# Reading a nanobody interface on a fungal Kre9/Knh1-like protein

A phenylalanine sits in a loop of the target, offering its ring to a binder, while a tyrosine, a tryptophan and an aspartate share the same site. The target is a yeast cell wall synthesis Kre9/Knh1-like N-terminal domain-containing protein from Agaricales, and the binder is a nanobody. All structures and binding effects here are computed, not measured.

Target sequence: MLTLASPLTLASAVTLHPPFNTHVGGAADVTWVNSPADPPSWNLFLMNISTSFDLKANFGVIDPRAQTVKVTIPSYLRPSDDYVLYATNVSNWDQVLGSSGRFTILP

Starting nanobody: QVQLQESGGGLVQPGGSLRLSCAASGSISNFSRMGWYRQAPGKQRELVAAILPGGIEVYADSVKGRFTISRDNAKNTVYLQMNSLKPEDTAVYYCTAGSLQGRLEYWGQGTQVTVSS

This is the structural model for those sequences.
């Protein structure tokens, strides 16, 4: 019988933390937990899901070894919404490597 | 090109159940996200439930525990099982589908759900 490797072998999974105390037009510190299987880089996207599935910001390609990045929240965003951060494959935006929980962006 | 066809709406008594279906058709229908929004008269459109890229399920707080979203990727179809329906669930329910690559987003025409004695 061929036995597969343990199901605990790490898969590519990025756990993004929802940023704390986030304001429109302000700086936010984004942090995450790496997996050894993670790609050497990924996109960091800001999504809104309140009234449609909108990509609200592209914060660029991230070096995951930095474990943190400071971003500027676009000033044109509406406060008090269902925002989520996504980590996606650089070449295939719909290949999600991880996401944050929902969080609020304040005025 | 891409068309979303909703079905399963109708009139139901409080406490009843309905199952909504939404089939995506067209020459290309490889969607990473599908979901349901609703709009009651005089109110803003709101999320009900969605399967986002990565298979992440989200639900509005008002429907958690009562509604269940699922999809059949082979059929490009998303379902919404609605149990324990309340008059407050009365709305037009819209199916949506899309992908982040290319920033594609499509909407159905809507199906009426009415919960009334």
């Amino acid at each position: 019988m061929l036995t597969l490797a343990s199901p605990l072998t790490l898969a590519s999974a990025v756990t993004l933390h929802p940023p704390f105390n986030t304001h429109v037009g302000g700086a936010a510190d984004v942090t995450w937990v790496n997996s050894p299987a993670d790609p050497p880089s990924w996109n960091l996207f800001l999504m809104n899901i309140s009234t449609s599935f909108d990509l609200k910001a592209n914060f660029g390609v991230i070096d995951p070894r930095a474990q943190t990045v400071k971003v500027t929240i676009p000033s044109y965003l509406r406060p008090s919404d269902d925002y989520v951060l996504y980590a996606t494959n650089v070449s295939n935006w719909d290949q999600v490597l991880g996401s944050s929980g929902r969080f609020t962006i304040l005025p | 090109q891409v068309q979303l066809q909703e079905s399963g709406g109708g009139l139901v008594q409080p406490g009843g159940s309905l199952r909504l279906s939404c089939a995506a058709s067209g020459s290309i229908s490889n969607f990473s996200r599908m979901g349901w929004y609703r709009q009651a008269p005089g109110k803003q459109r709101e999320l009900v439930a969605a399967i986002l890229p990565g298979g992440i399920e989200v639900y509005a707080d008002s429907v958690k525990g009562r509604f269940t979203i699922s999809r059949d990727n082979a059929k490009n179809t998303v379902y919404l099982q609605m149990n324990s329906l309340k008059p407050e669930d009365t709305a037009v329910y819209y199916c949506t589908a899309g992908s982040l690559q290319g920033r594609l987003e499509y909407w159905g025409q809507g199906t009426q759900v009415t919960v009334s004695s």

Numbering runs sequentially along each chain, not by an antibody scheme. At the start, the target's Phe53 touches binder Arg33, Tyr37, Ala50, Leu52 and Thr96. The target's Asp94 hydrogen-bonds with Ser32 in the binder's CDR1 and with the CDR3 backbone. Each variant is built on the best design so far and compared with it.

## 1. S32T+G54L

Q: Can you tell me whether S32T+G54L improves or worsens predicted binding?

A: Worsens it. Binder Ser32 hydrogen-bonds to target Asp94, whereas Thr32 makes no steady contact. In CDR2, Leu54 gains packing against target Val96, Gly98 and Ser99, but the pose shifts and framework Tyr37 loses several contacts with the target's Phe53 loop. The new packing apparently cannot cover these losses, and the starting design stays.

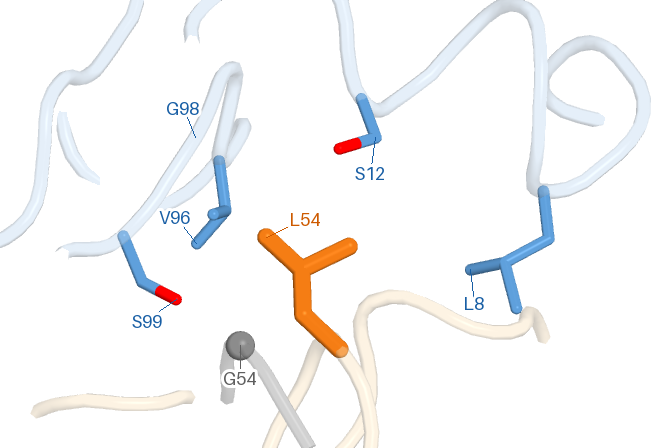
G54L near target Val96, Gly98 and Ser99, with the old binder laid onto the new pose; in close-ups, old side chains are gray, new ones orange and target residues blue. Throughout, dashed lines are the polar contacts of just the one model drawn; the text counts only contacts that most of the models share.

## 2. R33S+Y59E

Q: Is R33S+Y59E predicted to be harmful or helpful?

A: Helpful, apparently. In CDR1, Ser33 keeps the arginine's contact with target Phe53 and adds a hydrogen bond to target Tyr86. A short hydroxyl side chain may suit the space between these rings. In CDR2, Glu59 keeps the backbone hydrogen bond to target Arg102, whose charge it could complement. Both replacements are carried forward, with the credit unassigned.

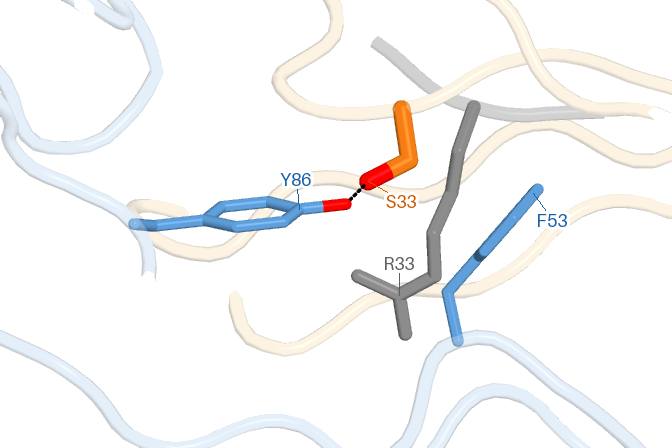
R33S with target Phe53 and Tyr86.

## 3. S29L+S99D

Q: Is the S29L+S99D variant expected to bind more tightly than the best design so far?

A: No, far less tightly. In CDR3, Ser99 hydrogen-bonds to target Asp94, while Asp99 puts a second negative charge beside it. Repulsion plausibly explains why neighboring Leu100 also loses its hold on target Phe45, Trp93 and Asp94. In CDR1, Leu29 makes no steady contact where serine only grazed the target. The pair is dropped.

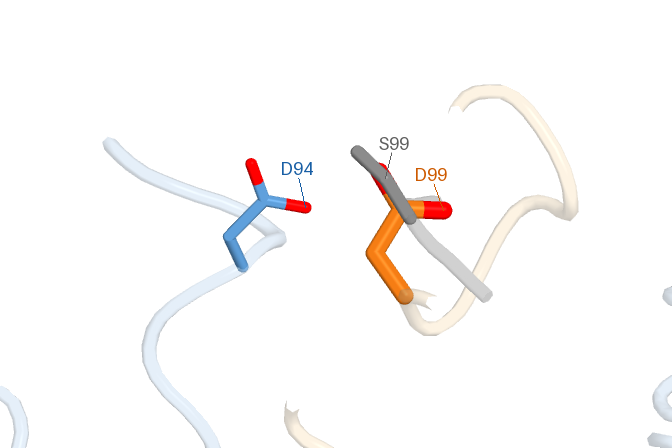
S99D with target Asp94.

## 4. F31G+L52V

Q: After F31G+L52V, how well is this binder predicted to bind?

A: Probably much less well than before. Binder position 31 hardly meets the target either way, and Val52 touches target Tyr86 as leucine did. Elsewhere, binder Tyr37 and Glu105 lose contacts with target Phe53. The local contacts explain little, though swapping a ring for glycine could loosen CDR1. Neither replacement is kept.

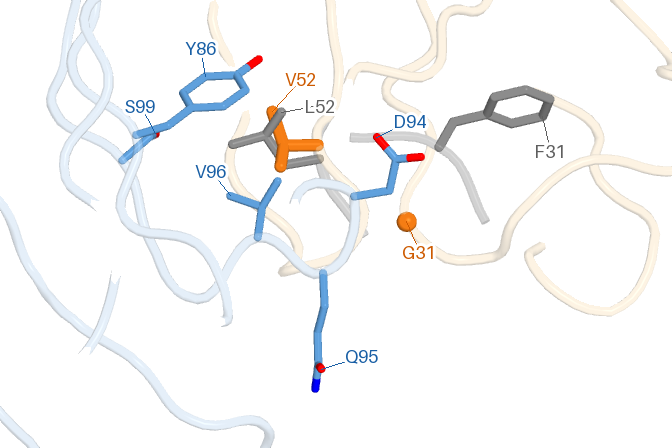
L52V+F31G with target Tyr86, Asp94, Val96 and Ser99.

## 5. G35A+S99I

Q: Does G35A+S99I improve or worsen modelled binding?

A: Worsens it. Binder Ala35 reaches target Phe53, but binder Tyr37 and Ala50 lose that ring, so even a methyl group may crowd it. Binder Ile99 has no hydroxyl and gives up serine's hydrogen bond to target Asp94. Either change could be responsible, and both are discarded.

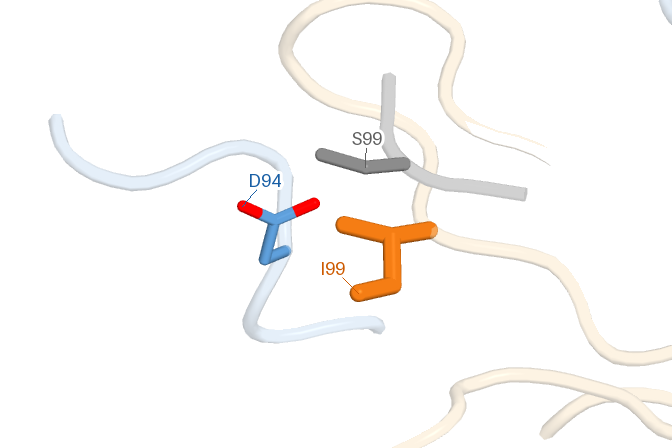
S99I with target Asp94.

## 6. N30L+S32K

Q: In the prediction, is N30L+S32K harmful or helpful?

A: Harmful, apparently. Lysine might seem a natural partner for target Asp94, yet binder Lys32 only rests against it, losing the hydrogen bond without forming a salt bridge. Binder Leu30 loses asparagine's faint contact with the same aspartate. Opposite charges still need suitable geometry, and this pair is not kept.

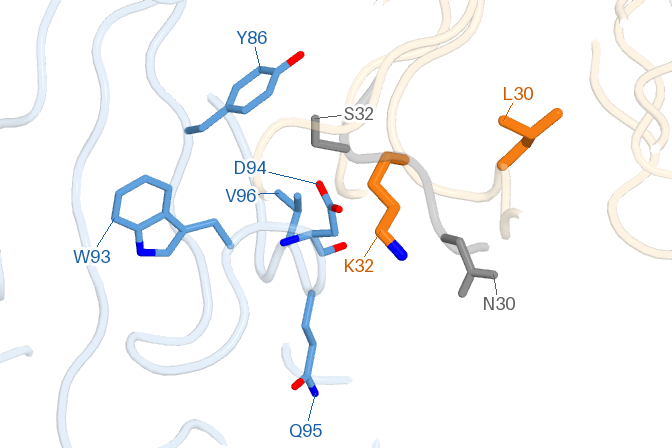
S32K+N30L with target Tyr86, Trp93 and Asp94.

## 7. M34L+V58W

Q: Does the M34L+V58W variant have tighter predicted binding than the best design so far?

A: No, much weaker. In CDR2, Val58 lies against target Ile49 and Arg102, while Trp58 meets Ile49 and Ser50 instead. The pose shifts, breaking the hydrogen bonds from binder Ser33 to target Tyr86 and from binder Tyr37 to the target Ile49 backbone. Binder position 34 only brushes target Phe53 either way, so tryptophan's bulk is the likelier cause. The variant is set aside.

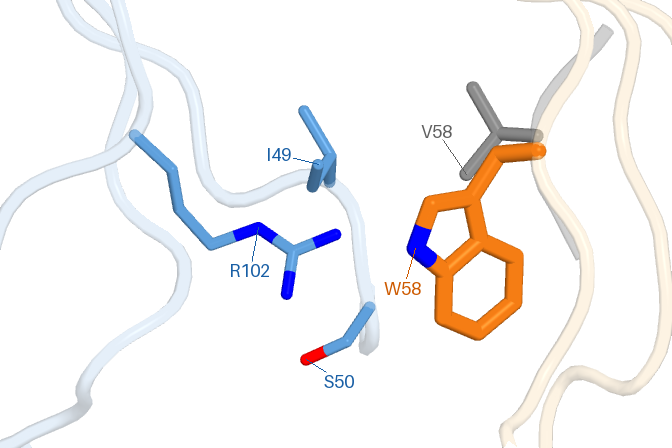
V58W with target Ile49, Ser50 and Arg102, the old binder laid onto the new pose.

## 8. S29R+S32Y

Q: After S29R+S32Y, how well is the binder expected to bind?

A: Probably less well than before. Binder Arg29 finds no steady partner. Binder Tyr32 touches target Asp94 but, like threonine and lysine, fails to reproduce serine's hydrogen bond. The placement of the hydroxyl seems to matter, beyond simply having one. Both serines stay.

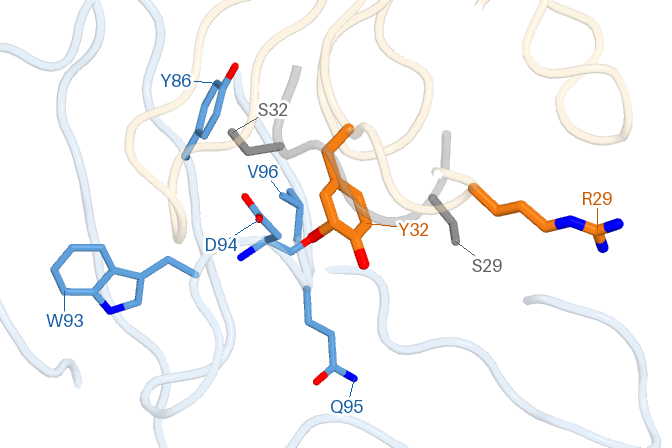
S32Y+S29R with target Tyr86, Trp93 and Asp94.

## 9. L52I+P53S

Q: Can you tell me whether L52I+P53S improves or worsens computed binding?

A: Improves it. In CDR2, Ile52 keeps leucine's contact with target Tyr86 and adds target Val96 and Ser99. Binder Ser53 retains proline's contact with Val96 and hydrogen-bonds to the target backbone at Asp94 and Val96, while binder Gly54 gains a backbone bond to Val96. CDR2 seems to fit this surface more closely, and both replacements are carried forward.

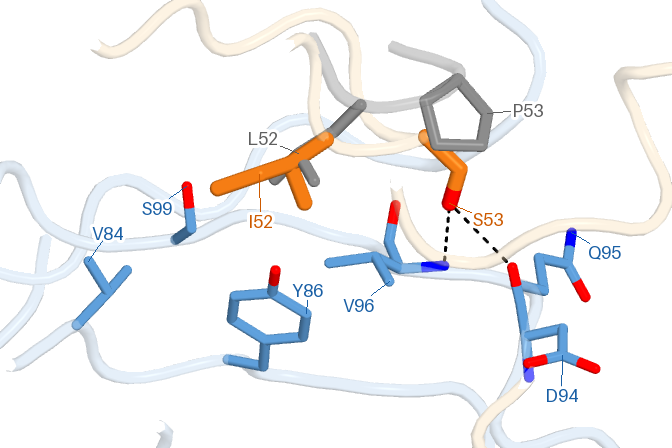
P53S+L52I with target Tyr86, Asp94, Val96 and Ser99.

## 10. G35D+G98R

Q: Is G35D+G98R expected to be harmful or helpful?

A: Harmful, apparently. Where the glycines made only faint contact, binder Asp35 and CDR3 Arg98 both press on target Phe53. Arg98 also bonds to its backbone and forms a salt bridge with target Asp54. However, binder Ser32 and Ser33 lose their hydrogen bonds, suggesting that the added bulk disturbs the existing fit. The glycines stay.

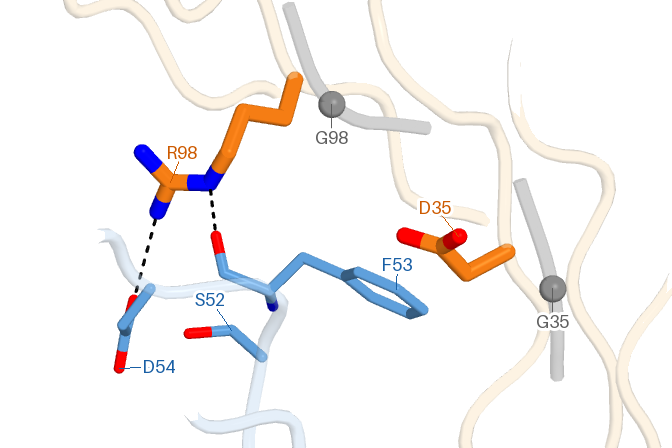
G98R+G35D with target Ser52, Phe53 and Asp54.

## 11. S29D+S53T

Q: Is the S29D+S53T variant modelled to bind more tightly than the best design so far?

A: No, about as tightly. Binder position 29 has no steady contact before or after. Binder Thr53 still touches target Val96 but loses serine's two hydrogen bonds to the target backbone, which suggests those bonds contribute little. The best design so far is unchanged.

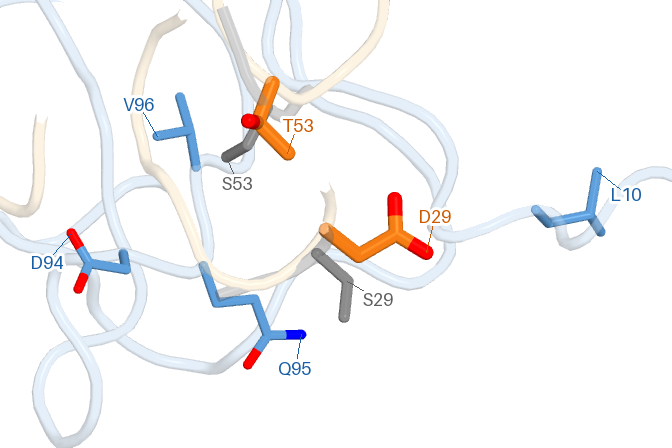
S53T+S29D with target Asp94, Gln95 and Val96.

## 12. N30S+M34L

Q: After N30S+M34L, how well is this binder predicted to bind?

A: Probably better than before. Both CDR1 positions only skim the target, before and after: position 30 at Asp94 and position 34 at Phe53. Binder Ser53 and Gly54 even lose their hydrogen bonds to the target backbone, so the contacts do not explain the gain. Both replacements are carried forward, which further implicates tryptophan in the earlier M34L+V58W result.

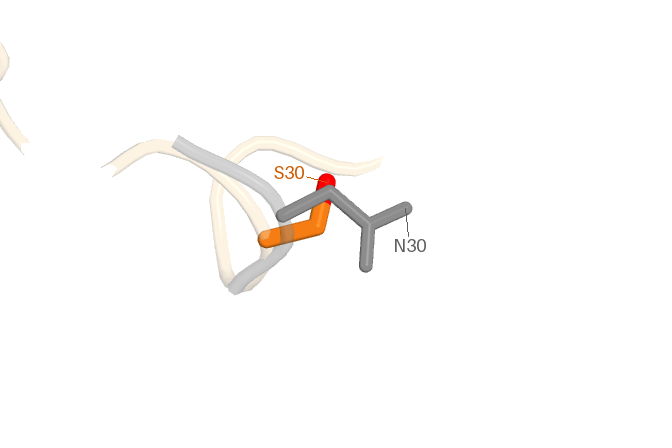
N30S, with no target residue close enough to be drawn.

## 13. L34P+L100I

Q: Does L34P+L100I improve or worsen predicted binding?

A: Worsens it greatly. In CDR3, Ile100 keeps leucine's contacts with target Met47, Leu55, Tyr86 and Trp93, and adds Phe45. Binder Pro34 makes no steady contact, the pose shifts, and binder Ser32 loses its bond to target Asp94. Proline lacks a backbone NH and may distort the base of CDR1, though isoleucine is not cleared. Both are dropped.

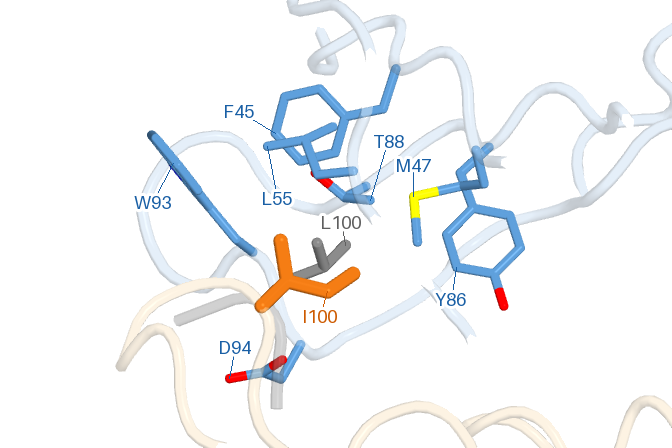
L100I with target Phe45, Met47, Leu55, Tyr86 and Trp93.

## 14. S33E+G35E

Q: Is S33E+G35E computed to be harmful or helpful?

A: Very harmful, apparently. No reliable pose emerges, so the new contacts cannot be read. Binder Ser33 and Gly35 lie beside target Phe53, where two long, charged side chains would plausibly be difficult to bury. The variant goes no further.

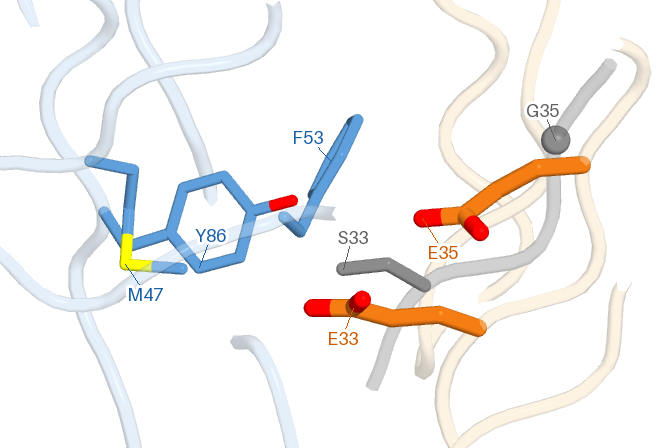
S33E+G35E with target Met47, Phe53 and Tyr86.

## 15. I56Y+V58K

Q: Is the I56Y+V58K variant expected to bind more tightly than the best design so far?

A: No, far less tightly. In CDR2, Tyr56 turns a marginal contact into packing on target Ile49 and Val84, plus a bond to the target Ser100 backbone. Lys58 leaves target Arg102 for Ser50 and a salt bridge with Asp82. But the pose shifts, and binder Ser33 and Tyr37 lose hydrogen bonds, as with Trp58. Larger residues here may displace the binder, and neither is kept.

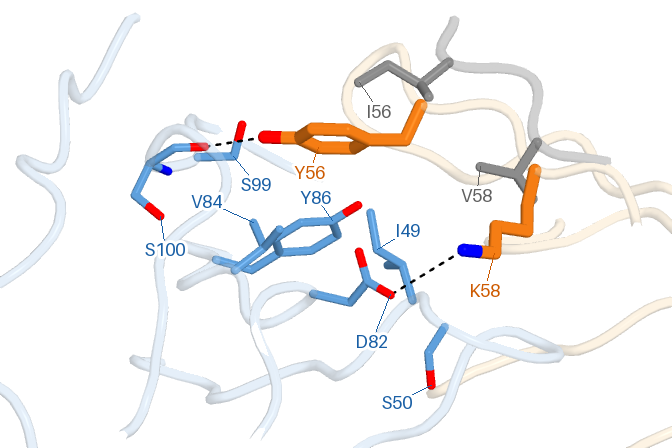
I56Y+V58K with target Ile49, Ser50, Asp82, Val84 and Ser100, the old binder laid onto the new pose.

## 16. F31W+G35D

Q: After F31W+G35D, how well does this binder bind in the model?

A: Probably far less well than before. Binder Phe31 and Gly35 only graze target Asp94 and Phe53, respectively, yet replacing them leaves no trustworthy pose. Every side chain tried at position 35 accompanies a loss, consistent with crowding near Phe53, although Trp31 may contribute. The pair is discarded.

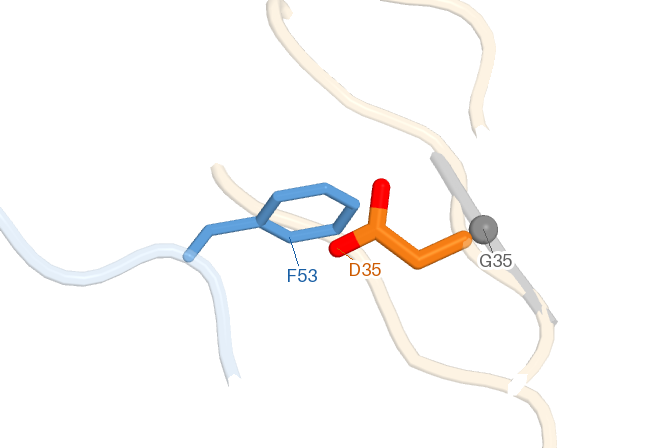
G35D with target Phe53, the variant laid onto the earlier design's pose.

## 17. S33I+G102Y

Q: Can you tell me whether S33I+G102Y improves or worsens predicted binding?

A: Worsens it greatly. Binder Ile33 still touches target Phe53 but cannot hydrogen-bond to target Tyr86. Binder Ala50 also loses Phe53, and binder Leu100 loses Tyr86. In CDR3, Tyr102 remains as marginal to the target as glycine was. The missing hydroxyl is a plausible cause, and neither replacement is kept.

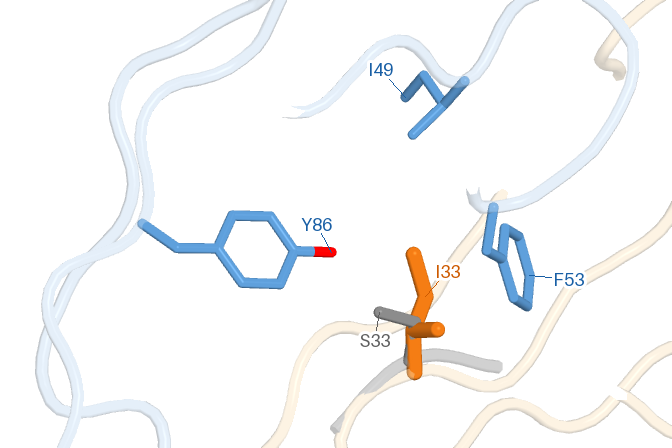
S33I with target Ile49, Phe53 and Tyr86.

## What this target wants

The best design overall is the one reached in variant 12, carrying N30S+R33S+M34L+L52I+P53S+Y59E. It is predicted to bind far better than the starting design, with a confidently modelled interface.

Final nanobody: QVQLQESGGGLVQPGGSLRLSCAASGSISSFSSLGWYRQAPGKQRELVAAIISGGIEVEADSVKGRFTISRDNAKNTVYLQMNSLKPEDTAVYYCTAGSLQGRLEYWGQGTQVTVSS

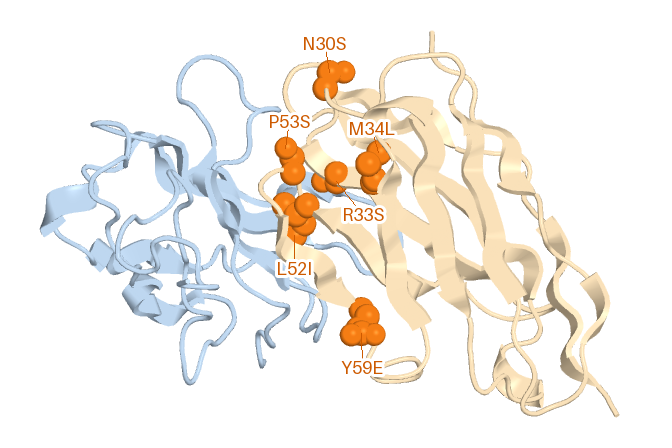
The whole final complex, with the target pale blue, the binder pale orange and side chains that differ from the start as orange spheres.

The predictions favor leaving room for target Phe53 among binder Ser33, Tyr37, Ala50, Thr96 and Glu105, with glycine at binder positions 35 and 98. Binder Tyr37, Arg45 and Leu47 hold the backbone of that target loop. Small hydroxyl side chains are favored at the polar anchors: binder Ser32 and Ser99 for target Asp94, and binder Ser33 for target Tyr86.

Aliphatic side chains supply further packing, with binder Leu100 against target Met47, Leu55, Tyr86 and Trp93, and binder Ile52 against Tyr86 and Val96. At target Arg102, the favored design has a compact Val58, a backbone bond from Glu59 and a salt bridge from Asp61.

Because replacements came in pairs, individual preferences remain inferences. The predictions argue against a negative charge facing target Asp94, added bulk or charge at binder positions 33 and 35, proline at 34, and large residues at 58. Above all, they disfavor new contacts, even salt bridges, that come at the cost of the binder's hold on the target's Phe53 loop, Tyr86 and Asp94.